# Nanobody mutations against the Spo0E-like sporulation regulatory protein

Target, the Spo0E-like sporulation regulatory protein: MSSLSIVNKTQEIYPSSLEKIEKKRKQLFHTAKTYGIYAPETLRCSRELDLLIVEFQEKCLSVQIDS

Starting nanobody, numbered sequentially along the chain like the target: QVQLVESGGGSVQAGGSLRLSCAASGVTFSIEIMGWFRQAPGKQREFVAAILTRLDMPYYADSVKGRFTITRDNAKNTMYLQMDSLKPEDTAVYYCNAVRLTPSGEPYQYWGQGTQVTVSS

Folding the sequences together gives this model.
Amino acid sequence: MSSLSIVNKTQEIYPSSLEKIEKKRKQLFHTAKTYGIYAPETLRCSRELDLLIVEFQEKCLSVQIDS
Amino acid sequence: QVQLVESGGGSVQAGGSLRLSCAASGVTFSIEIMGWFRQAPGKQREFVAAILTRLDMPYYADSVKGRFTITRDNAKNTMYLQMDSLKPEDTAVYYCNAVRLTPSGEPYQYWGQGTQVTVSS
């Protein structure tokens, strides 16, 4: 598969994962602005985003392995 | 054990530039924030710049905005501070800082040993 084809396939399969990541990124930006980047709320939000990104990356690797 | 190693400090004349680097080694988990603090003689340590690693977005103290640029190489857990238009007031020991969460959610900070930056008139 081409790089473009792989990207399109993952977007079709995992659209909720991308939406969750984008929503969490916006939340992290707002939280950092409101409470400061070192605040517990910001650190927790940052960790939640990291977990979503890892989950998405693992799904993408699974698609590549199956091809 | 996480270790932070700073490099790139030195002496320059006012208006000059320096580029600081901070390499994080021993990291097997996410670092949430990487940043720079500085301490001039007789003063308290102050915030300079930081990146929330997952946004890859920089934050700056007002005193350095427009002159300093913080960037990060995510693949290497290495952070850079490009310091342009340096002033004598920027003379300080610069410390690399990293913040992570333990598995239980507790924040934990790591500090480098510092690198001297001297800006002469």

All structures and outcomes were computed rather than measured, with each effect drawn from a comparison of predicted interfaces.

## CDR1 and CDR3

Glu32Asn, in the binder's CDR1, was scored against the starting design, and the verdict was a large predicted gain. The starting nanobody had no reliable placement on the target, whereas the variant docked with Asn32 hydrogen-bonded to the target's helical residues Ser46 and Asp50. A glutamate here would probably have been repelled by Asp50, while a neutral amide can donate a hydrogen bond to it. This variant became the parent sequence.

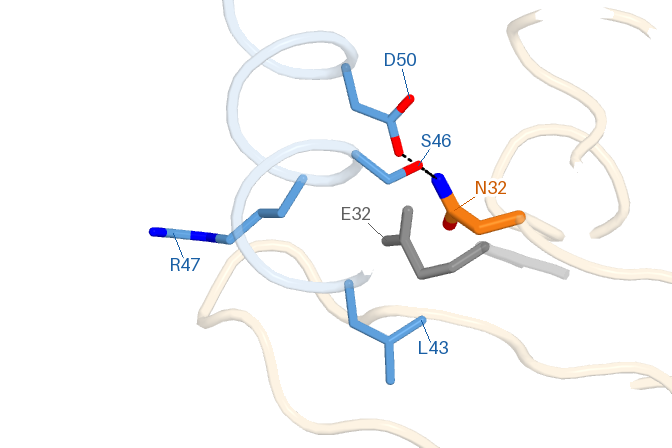
Glu32Asn with target Leu43, Ser46, Arg47 and Asp50, showing the old side chain in gray, the new one in orange and the target's residues in blue. These views use one predicted model apiece and draw its polar contacts as dashes; the text follows the consensus of the predictions, so the two can differ.

Gly105Val, in CDR3, was expected to leave binding about as it was. The glycine had only grazed the target's Arg47, and the valine made no consistent contact. The position appeared too peripheral for added hydrophobic surface to help, and Gly105 was retained.

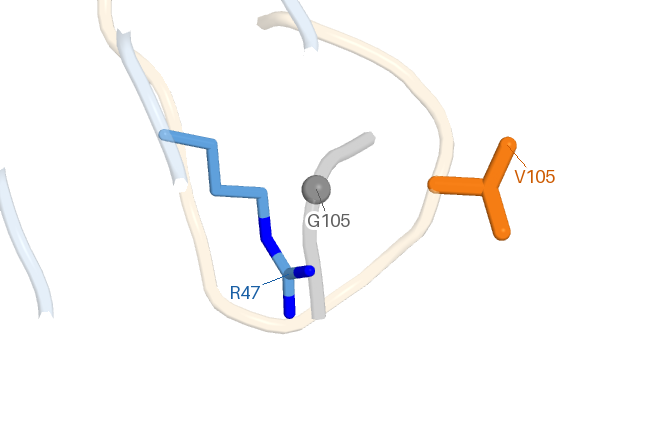
Gly105Val with target Arg47.

Incorporating Asn32Tyr + Leu101Phe, in CDR1 and CDR3, sharply reduced predicted affinity. In the parent sequence, Asn32 bonded to the target's Ser46 and Asp50, and Leu101 lay against its Leu43, Ser46 and Arg47. The variant could not be placed with confidence and was dropped. Two aromatic rings may have crowded this helix face, although neither mutation was tested alone.

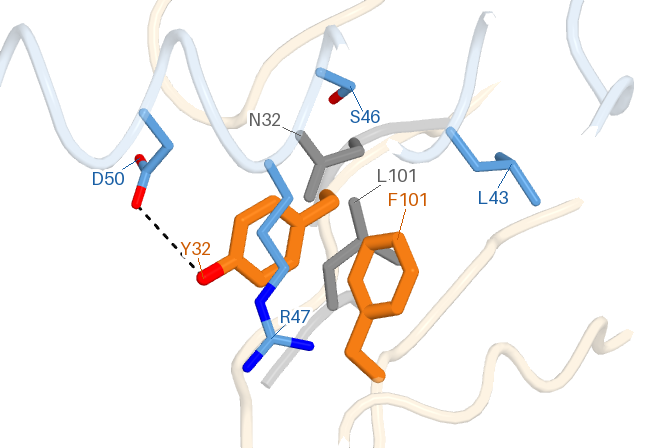
Asn32Tyr + Leu101Phe with target Leu43, Ser46, Arg47 and Asp50.

The verdict on Val99Phe, in CDR3, was a large predicted loss. Val99 had rested against Tyr38 in the target's loop, and with phenylalanine no dependable binding mode emerged. The rigid ring was probably too bulky for the space beside that tyrosine, and the mutation was not kept.

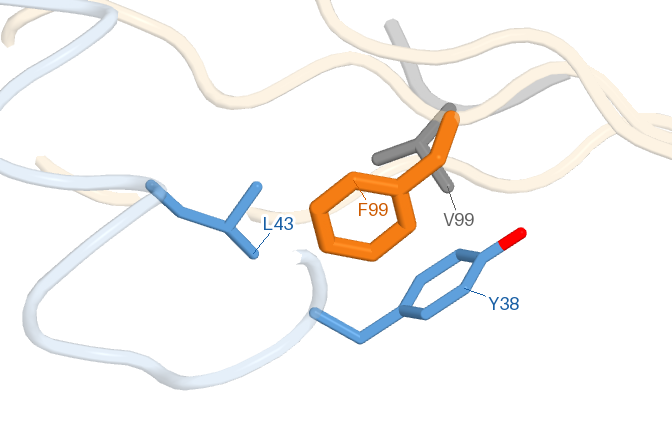
Val99Phe, laid onto the earlier design's pose, with target Tyr38 and Leu43.

Asn32Ser was expected to make little difference to binding. Serine preserved the hydrogen bond to the target's Ser46 but not the one to Asp50, and the binder's Ala50 lost its contact with the target's Tyr38. This suggested that a small, uncharged polar side chain mattered more at position 32 than the bond to Asp50 itself. Asn32 stayed in the parent sequence.

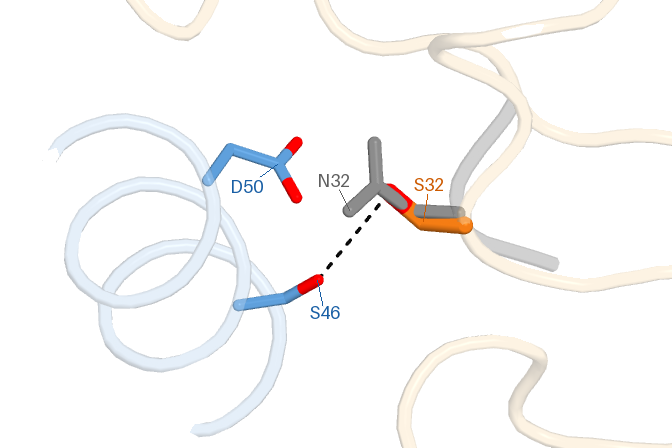
Asn32Ser with target Ser46 and Asp50.

## Positions across the three CDRs

Introducing Arg54Ile + Ser104Asn, in CDR2 and CDR3, greatly lowered predicted affinity. Arg54 had formed a salt bridge with the target's Asp50, leaned on its Leu49 and made a backbone hydrogen bond to its Arg25, while Ser104 only brushed its Arg47. The variant had no reliable placement and was discarded. Leaving Asp50 without a polar partner at position 54 was a plausible cause, but the two effects were not separated.

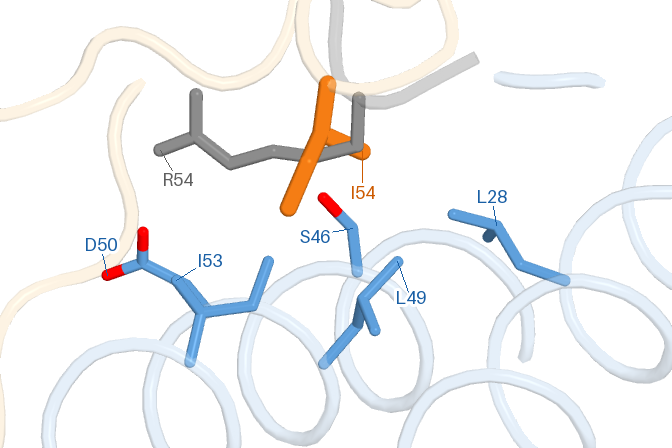
Arg54Ile with target Leu28, Ser46, Leu49, Asp50 and Ile53.

Pro103Gln, in CDR3, was scored as roughly neutral for predicted binding. The backbone of Pro103 had hydrogen-bonded to the target's Arg47, whereas glutamine made only marginal contact with it. That bond therefore seemed to contribute little. The parent sequence kept its proline.

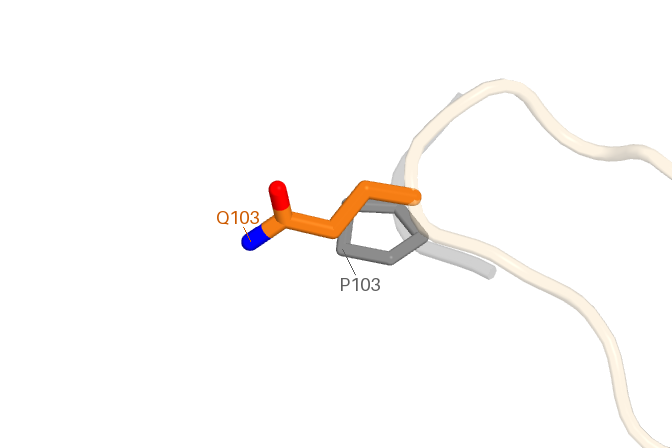
Pro103Gln, with no target residue close enough to be drawn.

Phe29Tyr + Gly35Ser, both in CDR1, was expected to weaken binding severely. The binder's Phe29 had lain against the target's Val54, and Gly35 had sat just within reach of the target's Tyr38. No confident complex was obtained, and the pair was set aside. Either an added hydroxyl at a hydrophobic contact or a side chain where glycine had left room could have been responsible.

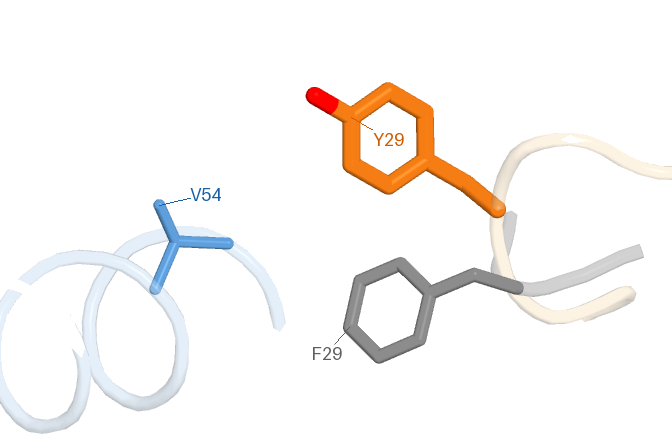
Phe29Tyr, laid onto the earlier design's pose, with target Val54.

Incorporating Gly35Tyr alone also caused a large drop in predicted affinity. The glycine's light contact with the target's Tyr38 gave way to a complex that could not be modelled reliably. Since both variants that replaced Gly35 fared badly, the absence of a side chain may have been what let the target's loop approach. Gly35 was retained.

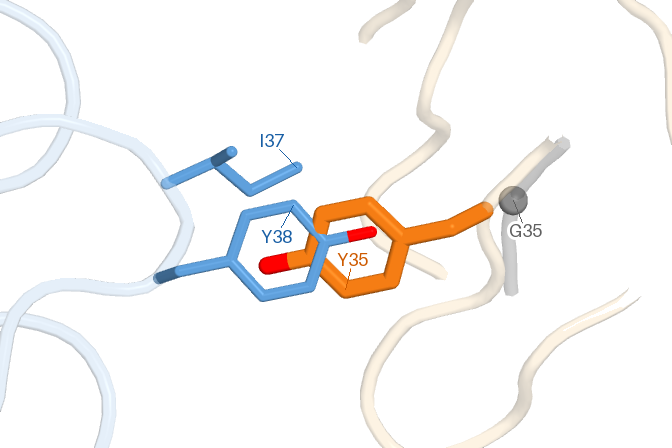
Gly35Tyr, laid onto the earlier design's pose, with target Ile37 and Tyr38.

## CDR2 position 54

For Arg54Gln, the verdict was a clear predicted gain. Like arginine, glutamine made a backbone hydrogen bond to the target's Arg25 and lay against Leu49. It traded the salt bridge for a hydrogen bond to Asp50, bonded to both the side chain and backbone of Ser46, and added packing against Leu28 and Ser46. The binder's Tyr59 also gained contact with the target's Ala32.

An amide can both donate and accept hydrogen bonds, which apparently suited this partly polar site between helices better than a positive charge did. The variant became the parent sequence.

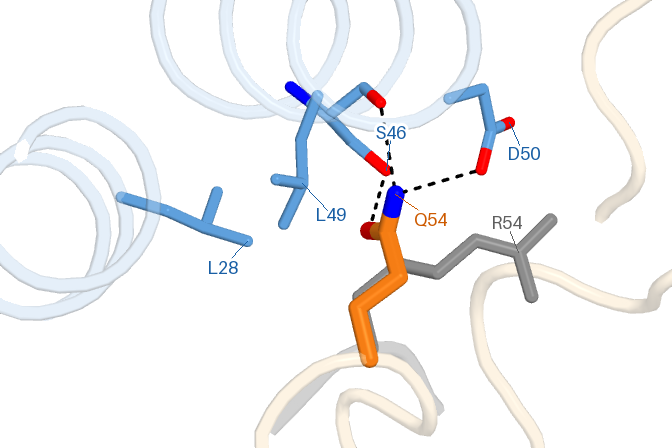
Arg54Gln with target Leu28, Ser46, Leu49 and Asp50.

Gln54Asn was expected to weaken binding greatly. Asparagine kept the hydrogen bonds to the target's Ser46 and Asp50 and the contact with Leu49, but lost the backbone bond to Arg25 and the packing against Leu28 and Ser46. Elsewhere, the binder's Ile33 gained contact with the target's Leu43, while Leu101 came away from Ser46. Being one methylene shorter, asparagine probably could not satisfy its polar partners while the loop also engaged the opposite helix. Gln54 was kept.

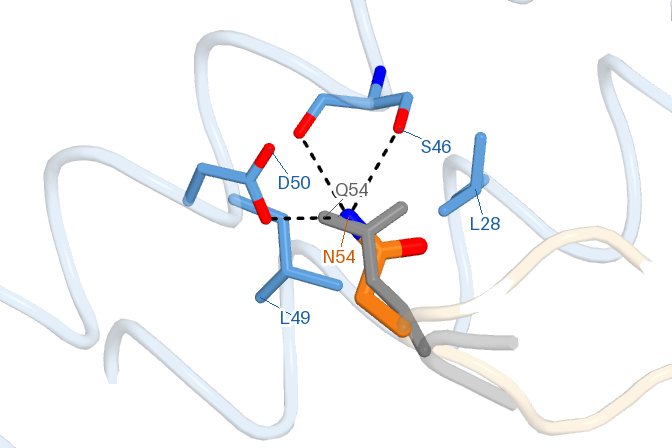
Gln54Asn with target Leu28, Ser46, Leu49 and Asp50.

## The target's loop and flanking helices

Introducing Ile33Thr + Ser104Pro, in CDR1 and CDR3, cut predicted affinity sharply. Ile33 had nestled against the target's Ile37 and Tyr38, while Ser104 scarcely reached its Arg47. The variant did not dock convincingly and was not carried forward. Threonine may have weakened a hydrophobic contact, or proline may have distorted CDR3, and the pair could not distinguish these explanations.

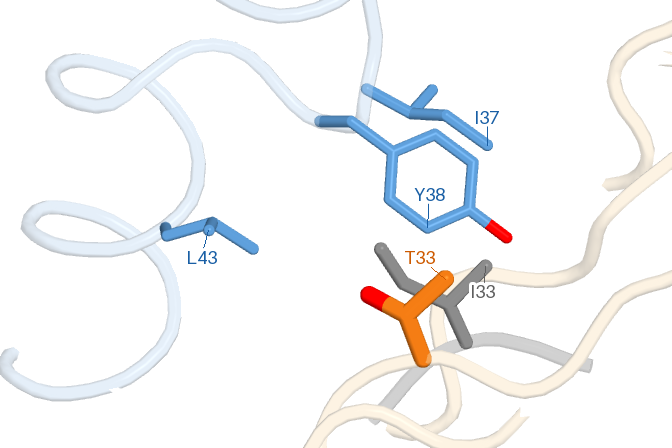
Ile33Thr with target Ile37, Tyr38 and Leu43.

Leu55Ile, in CDR2, received a neutral verdict for predicted binding. Both isomers lay against the target's Arg25, Leu28 and Phe29, and the binder's Met57 picked up a contact with the target's Lys33. This helix surface appeared to accept either branched hydrophobic side chain, and Leu55 remained.

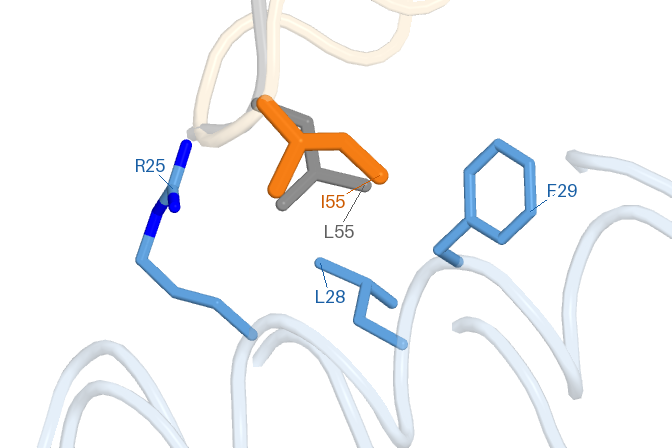
Leu55Ile with target Arg25, Leu28 and Phe29.

Val99Leu + Gln109His, both in CDR3, was expected to improve binding clearly. Leu99 kept valine's contact with the target's Tyr38 and extended to its Leu43. His109 also settled against Tyr38, where glutamine had made no lasting contact, although the binder's Ala50 lost touch with that tyrosine.

Leucine probably supplied extra reach without the rigid bulk of the phenylalanine tried earlier, and histidine offered a flat ring to pack against the tyrosine. Neither mutation was isolated, so the gain belonged to the pair. Both entered the parent sequence.

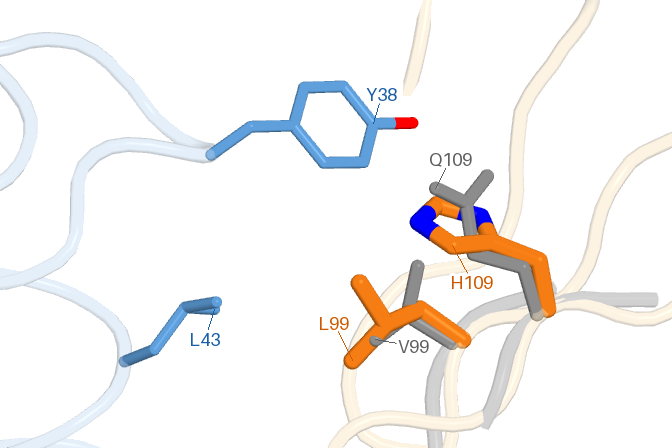
Val99Leu + Gln109His with target Tyr38 and Leu43.

Incorporating Leu55Ile into this updated parent sequence left predicted affinity essentially unaltered. Isoleucine again covered the same target residues as leucine, namely Arg25, Leu28 and Phe29, this time with no added contact elsewhere. The result supported the two being interchangeable here, and leucine was kept.

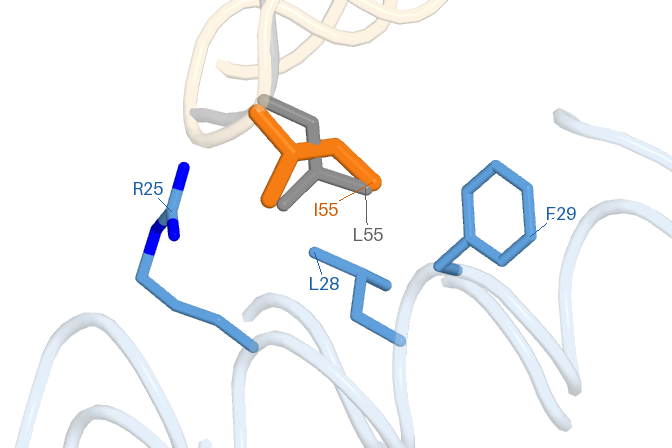
Leu55Ile with target Arg25, Leu28 and Phe29.

Leu55Met + His109Phe, in CDR2 and CDR3, was scored as a large predicted loss. Methionine still met the target's Leu28 and Phe29 but no longer Arg25, and Phe109 only skimmed the Tyr38 that histidine had rested against. New contacts from the binder's Ala50 to the target's Tyr38, and from Met57 to Lys33, did not compensate. Looser packing at either mutated site may have contributed, though the contacts did not fully explain so large a drop. The parent sequence was unchanged.

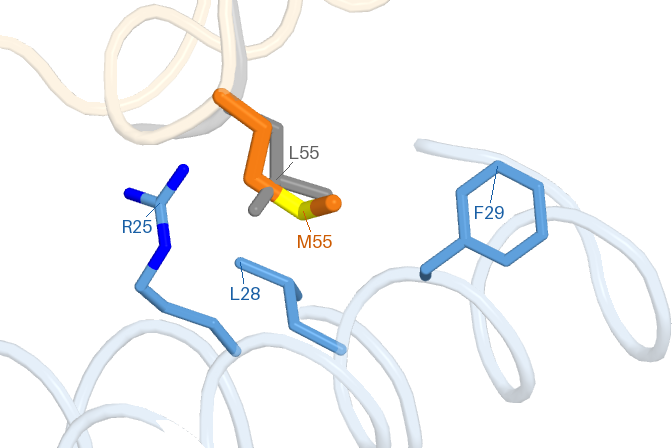
Leu55Met with target Arg25, Leu28 and Phe29.

## The interface as a whole

The best design carried Glu32Asn + Arg54Gln + Val99Leu + Gln109His. It was predicted to bind far better than the starting nanobody, although its modelled interface was only moderately confident.

Its sequence was: QVQLVESGGGSVQAGGSLRLSCAASGVTFSINIMGWFRQAPGKQREFVAAILTQLDMPYYADSVKGRFTITRDNAKNTMYLQMDSLKPEDTAVYYCNALRLTPSGEPYHYWGQGTQVTVSS

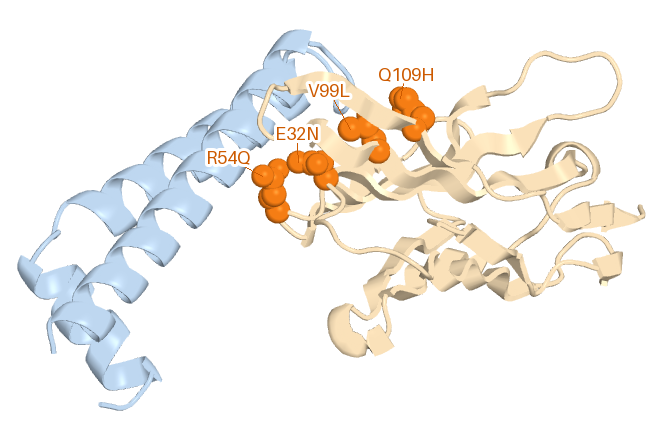
The whole final complex, with the target in pale blue, the binder in pale orange and the side chains that differ from the start as orange spheres.

At the target's Ser46 and Asp50, the predictions favored uncharged hydrogen-bonding side chains. Binder position 32 suited a small one, asparagine or serine, rather than glutamate. Position 54 did best with glutamine, which combined an amide with enough length to bridge the helices. Arginine was poorer there, and asparagine much poorer.

Around these polar contacts, the predictions favored moderately sized hydrophobic side chains. Leucine or isoleucine at binder position 55 covered the target's Arg25, Leu28 and Phe29, and Leu101 lay along its Leu43, Ser46 and Arg47. The target's Tyr38 was surrounded by the binder's Ile33, Leu99 and His109 and by framework residues Phe37 and Phe47. The binder's Leu52, Met57 and Tyr59 added packing over the target's Leu28, Phe29, Ala32 and Ile37, although these CDR2 positions and the framework residues were never varied.

Single mutations at binder positions 103 and 105 made little predicted difference, and cautions about positions 29, 33, 101, 104 and 109 rested only on paired mutations. The clearest changes to avoid, according to the predictions, were an acidic residue at position 32, a shortened amide at position 54, and a bulky aromatic ring in place of Gly35 or the aliphatic residue at position 99.